Researcher: The target is a BclA C-terminal domain-containing protein from Clostridium, possibly just one domain of it. Its sequence is: MSNEMCNECNHCITSREAELSSPQLQNVFAGNPLYLGLAIVGGQGPSIIYDVTGNLFLNRGLYLVSYSTSAVWTTTPYGTNEAIIGLTLNNVLLADSVSQVEIPPQTTDVGPVPFKLNLAKTILVRVTSNYSRLKLVNESNQVMGFVNTVLTLVKLD

The starting design is an 87-residue minibinder: MKTLKELKKELKEIQELAEKYKGDKEKINEVADILIRLRGEMIEYAKYIRNLPVSSEKGHKKKNEEMDKSDDTFVEALELLDELKAQ

Modelled complex:
């Protein structure tokens, strides 16, 4: 137990830099976070805590945060004509992190009009409380497909 | 695998042990080891919830609410571990 549990009890990977990704298609309902299941981490220290289930916690500091994803049509969009993504810190939307793009008009009943539209942003995030939860969230008013999702973080201080 | 209710109960028991042994560094280190094990079990619970198959919007909402509750409990464990290390 102690050898296995030491590794598994320490299932939190800590670092000063991280790249989290999910290349495969995920369908994400409005207001729900995107999943980030693959991690490459660097540097030492307790600044970025990845719990290996896709959850990301940040300790106090200044971070350079960048994301990229592609919104795709794999469901029927009945809400706004935009794909919108943003970062939340402790479930509060970071306004400067929002990226949005118009989706093609859906003008027929024969099925969805295909699209693949890139959404990306790079911002500085000041984290003022330890163990703050950072999420990449579908801020659209409808379910969206996302592929090739990447989130990168570097603690600057 | 433990349920979230069981995990929260065990966390409360560890909090009580930490208070009982406040100031006793050897005992606090033992409590911290128990807490680290519980944290691993919380991660296994989070893995289970994340991998649940859901197909409806209502199901996705419920799954995300459960993940938020799991995250809250996990943060409580991280904060307690910091307190124990500060002794």
């Amino acid at each position: 137990m102690s050898n296995e549990m030491c590794n598994e009890c320490n299932h939190c990977i800590t670092s000063r830099e991280a790249e989290l990704s999910s290349p495969q298609l995920q369908n994400v309902f409005a207001g729900n976070p995107l999943y980030l299941g693959l991690a490459i981490v660097g540097g030492q220290g307790p600044s970025i805590i990845y719990d290996v289930t896709g959850n990301l916690f940040l300790n106090r500091g200044l971070y350079l945060v960048s994301y990229s994803t592609s919104a795709v049509w794999t469901t029927t969009p009945y809400g706004t004509n935009e794909a919108i993504i943003g970062l939340t810190l402790n479930n509060v939307l970071l306004a400067d992190s929002v990226s949005q793009v118009e989706i093609p008009p859906q003008t027929t009943d024969v099925g969805p009009v295909p699209f693949k539209l890139n959404l990306a942003k790079t911002i500085l995030v000041r984290v003022t409380s330890n163990y703050s939860r950072l999420k990449l969230v579908n801020e659209s008013n409808q379910v969206m497909g996302f592929v090739n999702t990447v989130l990168t973080l570097v603690k600057l201080d | 695998m433990k349920t979230l209710k069981e995990l929260k109960k065990e966390l409360k028991e560890i909090q009580e042990l930490a208070e009982k042994y406040k100031g006793d560094k050897e005992k606090i280190n033992e409590v911290a080891d128990i807490l680290i094990r519980l944290r691993g079990e919380m991660i296994e619970y989070a893995k289970y919830i994340r991998n649940l198959p859901v197909s409806s919007e209502k199901g996705h909402k419920k799954k995300n609410e459960e993940m938020d509750k799991s995250d809250d409990t996990f943060v409580e464990a991280l904060e307690l571990l910091d307190e124990l290390k500060a002794q």

Where does it sit?

Modeller: Its second and third helices lie against target strands bearing Asp51, Asn55, Phe57, Tyr131, Arg133 and Lys135, and loops bearing Phe29, Asn32 and Thr53. Every structure and binding outcome here is computed, with nothing measured.

Researcher: Take Ile36→Val, Asn64→Val and Val75→Trp. On the binder, Ile36 grazes the target's Cys9 and Asn10, Asn64 hydrogen-bonds to its Asn32, and Val75 rests against its Phe57 and Tyr131.

Modeller: This variant is predicted to weaken binding greatly, leaving no reliable placement. Valine cannot keep the hydrogen bond, and tryptophan may crowd the target's rings.

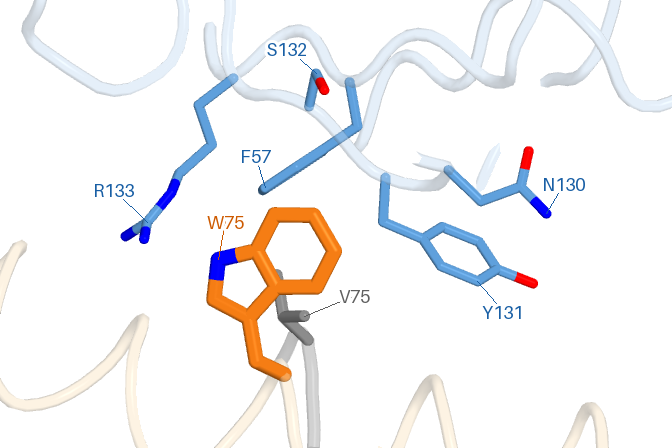
Val75→Trp overlaid on the earlier pose near target Phe57 and Tyr131, with the old side chain gray, the new one orange and target residues blue. In every panel, a dashed line is a polar contact in that particular model; the text goes by what most predictions agree on, which may be fewer bonds.

Researcher: What about Glu57→Pro, Leu78→Gln and Glu79→Trp? Glu57 touches target Phe29, and the other two meet Tyr131.

Modeller: Binding is predicted to weaken sharply, and the pose is uncertain. Proline may disturb the third helix, while glutamine makes a greasy contact polar.

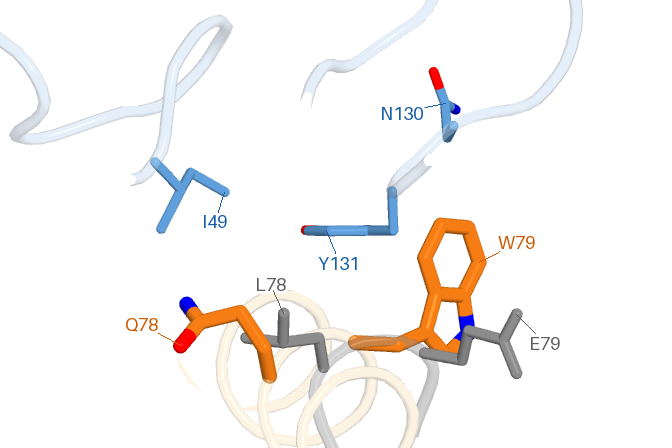
Glu79→Trp and Leu78→Gln near target Ile49 and Tyr131.

Researcher: And Arg39→Glu, His60→Leu and Leu78→Ile? Arg39 hydrogen-bonds to target Asn10, His60 lies against Phe29, and Leu78 against Tyr131.

Modeller: Together they are predicted to weaken binding severely. There is no trustworthy complex to inspect, but the lost ring at 60 or the branching at 78 could spoil the fit.

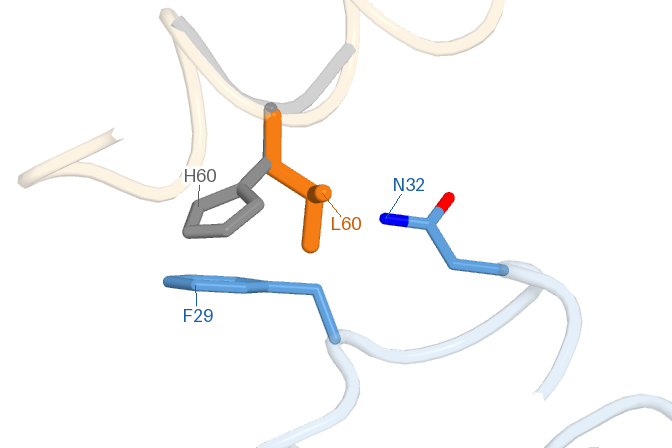
His60→Leu on the earlier pose, beside target Phe29 and Asn32.

Researcher: Consider Ala46→Val, Arg50→Val and Asn64→Glu. Ala46 touches target Thr53. Arg50 contacts Tyr35 and Thr53, hydrogen-bonding to the latter's backbone, and Asn64 bonds to Asn32.

Modeller: The prediction is much weaker binding, without a settled pose. Valine has neither arginine's reach nor its hydrogen-bond donors, which may contribute.

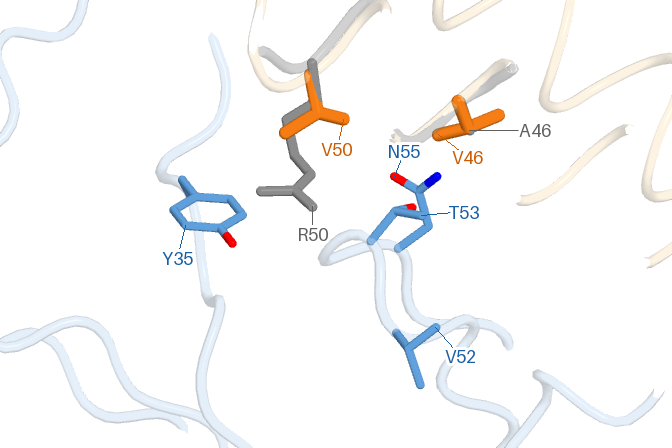
Arg50→Val and Ala46→Val on the earlier pose, near target Tyr35 and Thr53.

Researcher: How about Arg50→Leu, His60→Ile and Asp72→Gln? Arg50 holds target Thr53, His60 meets Phe29, and Asp72 forms a salt bridge with Arg133.

Modeller: These are predicted to weaken binding heavily, with no dependable docking. Giving up a backbone hydrogen bond and a charge pair together may be too costly.

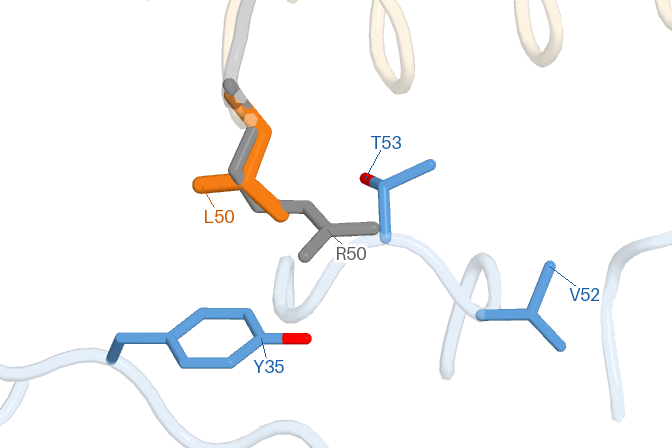
Arg50→Leu on the earlier pose, near target Tyr35 and Thr53.

Researcher: What of Arg39→Ile, Lys47→Val and Asp71→Asn? Arg39 bonds to target Asn10, and Lys47 touches Thr53. Asp71 hydrogen-bonds to Asn55, contacts Phe57 and Arg133, and sits near Asp51.

Modeller: This variant is predicted to strengthen binding greatly and becomes the working design. Asn71 keeps the hydrogen bond and packing without a negative charge beside target Asp51. That relief is a plausible cause, though it isn't isolated. Val47 still meets Thr53, and Ile39 only brushes Met5. The salt bridge to target Arg133 passes from binder Asp72 to Asp68, and binder Leu81 reaches Met5.

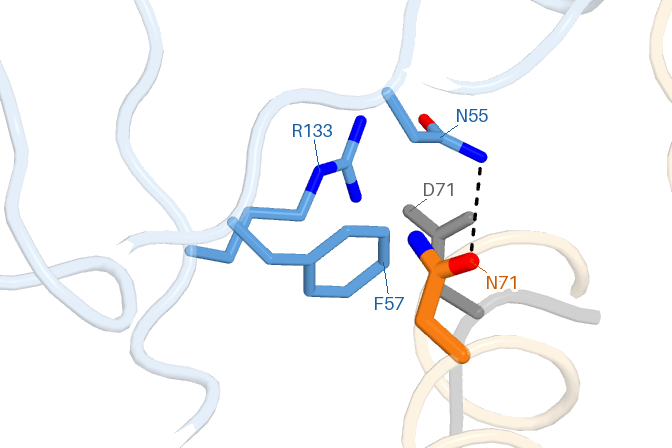
Asp71→Asn with target Asn55, Phe57 and Arg133.

Researcher: From there, take Arg50→Tyr, Asn64→Glu and Asp82→Gly. The old residues hydrogen-bond to the target's Thr53 backbone, Asn32 and Tyr131, respectively.

Modeller: Predicted binding weakens drastically, and the placement is unresolved. All three bonds are at risk, and glycine may also loosen the helix.

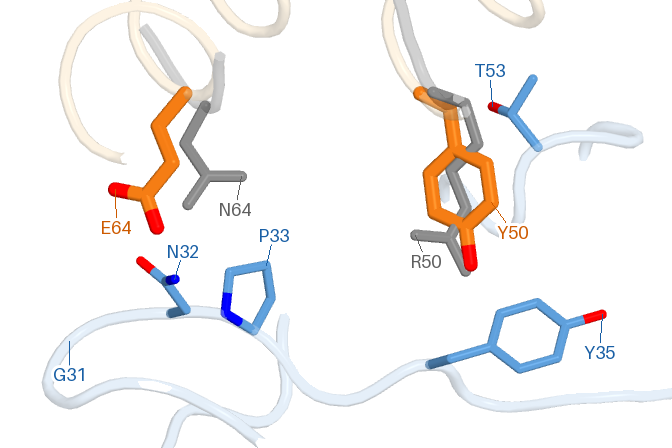
Arg50→Tyr and Asn64→Glu on the earlier pose, near target Asn32, Tyr35 and Thr53.

Researcher: And Arg50→Lys, Glu57→Asp and Leu78→Ile? Arg50 bonds to target Thr53, Glu57 touches Phe29, and Leu78 touches Met5 and Tyr131.

Modeller: Conservative as they look, they are predicted to weaken binding greatly, with no credible pose. Charge and greasiness are preserved, so side-chain length and shape probably matter.

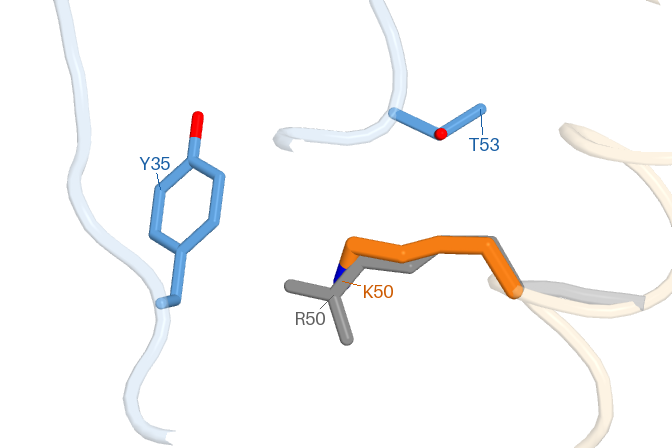
Arg50→Lys on the earlier pose, near target Tyr35 and Thr53.

Researcher: What about Arg50→Met, Asn71→Met and Phe74→Leu? Arg50 bonds to target Thr53, Asn71 bonds to Asn55, and Phe74 leans on Phe57.

Modeller: A steep weakening of binding is predicted, and the arrangement is unclear. The methionines cannot donate those hydrogen bonds, a likely part of the cost.

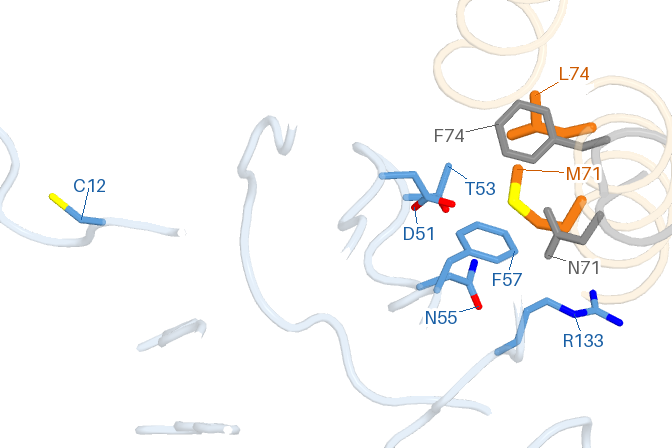
Asn71→Met and Phe74→Leu near target Asp51, Asn55 and Phe57.

Researcher: Take Glu57→His, Leu78→Glu and Glu79→Ile. Glu57 meets target Phe29, Leu78 meets Met5 and Tyr131, and Glu79 also touches Tyr131.

Modeller: The set is predicted to weaken binding substantially, yielding no convincing complex. Glu78 would put a charge into a hydrophobic contact, which may be unfavorable.

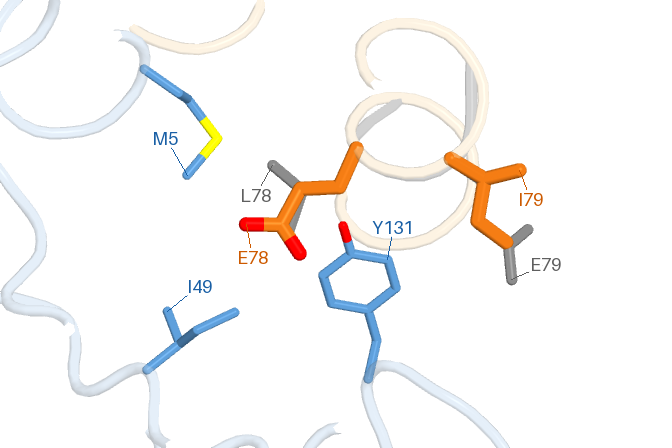
Leu78→Glu and Glu79→Ile on the earlier pose, near target Met5, Ile49 and Tyr131.

Researcher: How about Ala46→Lys, Phe74→Met and Glu79→Asn? Ala46 now just skims target Thr53, Phe74 contacts Phe57, and Glu79 contacts Tyr131.

Modeller: They are predicted to strengthen binding, so the working design takes all three. Lys46 forms a salt bridge with target Asp51, a possible source of the gain, while Met74 and Asn79 keep their predecessors' partners. The pose shifts: binder Asp72 replaces Asp68 in pairing with target Arg133, Val75 reaches Arg133, and Leu78 reaches Ile49. Binder Arg50 loses its backbone bond, and Leu81 leaves target Met5.

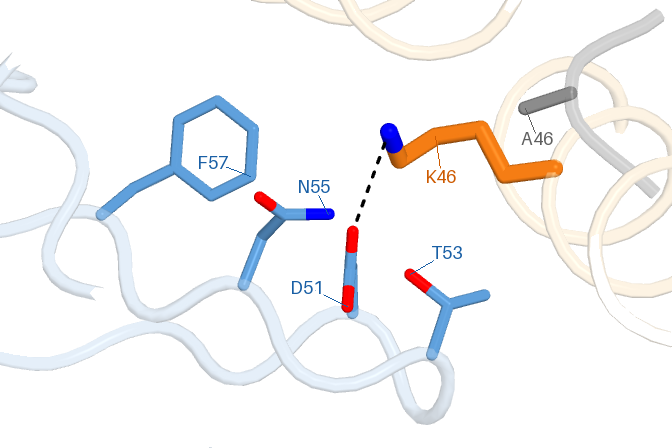
Ala46→Lys near target Asp51 and Thr53.

Researcher: And Ile36→Glu, Ser70→Val and Leu78→Met? The first two have no consistent target partner, and Leu78 touches target Ile49 and Tyr131.

Modeller: Binding is predicted to strengthen, making this the working design. Glu36 and Val70 still make no lasting contact, and Met78 keeps only Tyr131. The binder moves, bringing Lys46 against target Thr53, Asn64 against Pro33 and Met67 against Asn55. Lys46 keeps its salt bridge with less packing on Asp51, and Val75 leaves Arg133. Flexible methionine may ease this fit, but the contacts don't single out a cause.

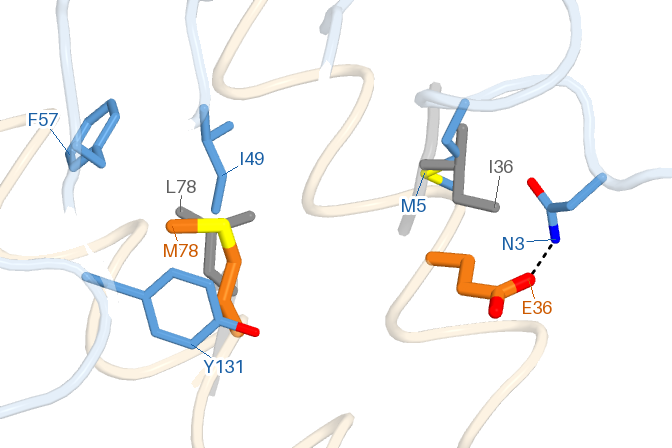
Leu78→Met and Ile36→Glu, with target Met5, Ile49 and Tyr131.

Researcher: Consider Lys46→Phe, Glu57→Tyr and Val75→Asp. Lys46 pairs with target Asp51, Glu57 touches Phe29, and Val75 contacts Phe57 and Tyr131.

Modeller: This is predicted to weaken binding sharply, with no reliable pose. It removes the lysine's charge pair and puts a carboxylate by two aromatic rings, both probably costly.

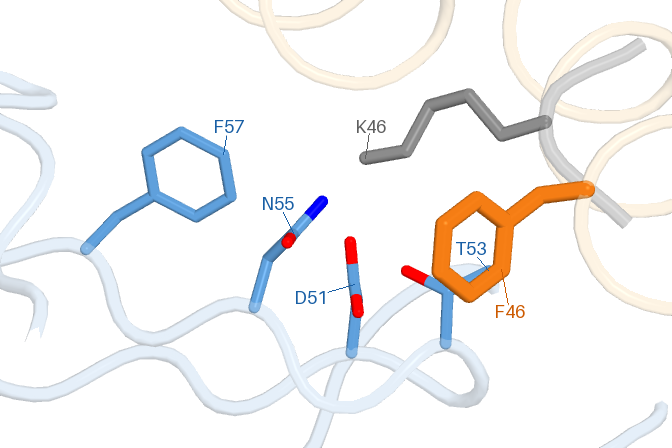
Lys46→Phe near target Asp51 and Thr53.

Researcher: What of Glu36→Leu, Asp72→Gln and Met74→Arg? The first two currently lack stable contacts, and Met74 rests against target Phe57.

Modeller: Much weaker binding is predicted, and the docking is uncertain. Suspicion falls on Arg74, which brings charge to a nonpolar contact, though the others could act indirectly.

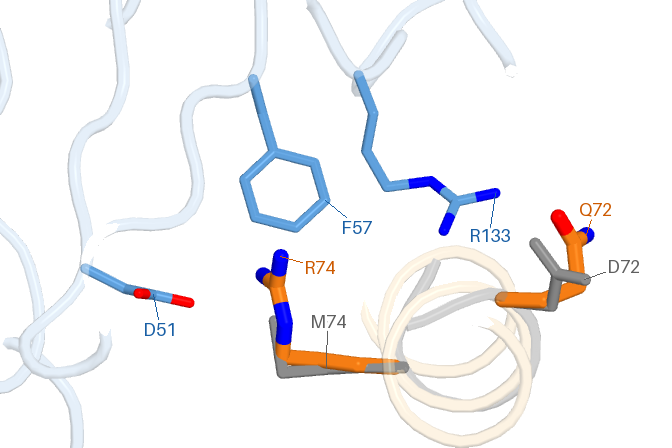
Met74→Arg and Asp72→Gln on the earlier pose, near target Asp51, Phe57 and Arg133.

Researcher: And Glu57→Ala, Asp68→Asn and Asp82→Glu? Glu57 meets target Phe29. Asp68 bonds to Asn91 and pairs with Arg133 and Lys135, and Asp82 hydrogen-bonds to Tyr131.

Modeller: They are predicted to weaken binding greatly, leaving the pose undetermined. Neutralizing Asp68 forfeits its salt bridges, and the longer Glu82 may misplace its hydrogen bond.

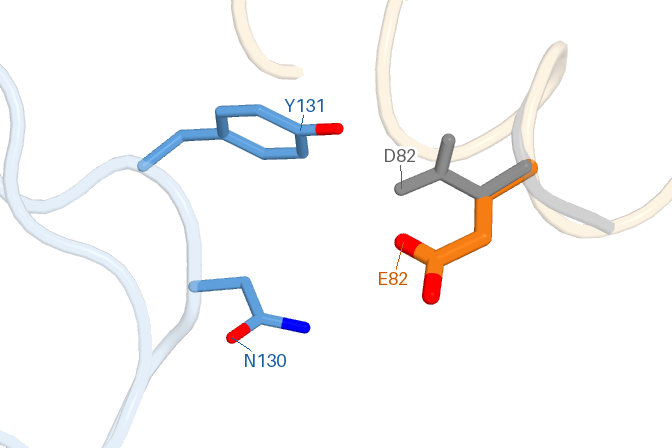
Asp82→Glu on the earlier pose, beside target Asn130 and Tyr131.

Researcher: Which design is best overall?

Modeller: The working design completed by Glu36, Val70 and Met78. It is predicted to bind far more strongly than the start, with a confidently modelled interface: MKTLKELKKELKEIQELAEKYKGDKEKINEVADILERLIGEMIEYKVYIRNLPVSSEKGHKKKNEEMDKVNDTMVEAMNLLDELKAQ

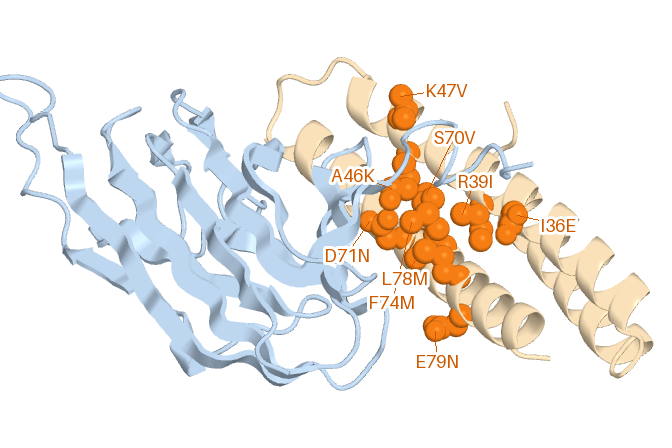
The final complex, target pale blue and binder pale orange, with side chains that differ from the start as orange spheres.

Researcher: What does this target want from a binder?

Modeller: The predictions favor matched charges around a hydrophobic patch. Binder Lys46 and neutral Asn71 suit the region of target Asp51 and Asn55, while Asp68 complements Arg133 and Lys135. Met74, Val75 and Met78 cover target Phe57 and Tyr131. Binder Arg50, Asn64 and Asp82 supply hydrogen bonds to the target's Thr53 backbone, Asn32 and Tyr131, and Glu57 and His60 lie against its Phe29.

They disfavor an acid at binder position 71, charge at 74, 75 or 78, great bulk at 75, and replacing Arg50 or Glu57. Since changes always come in groups, each single preference remains an inference.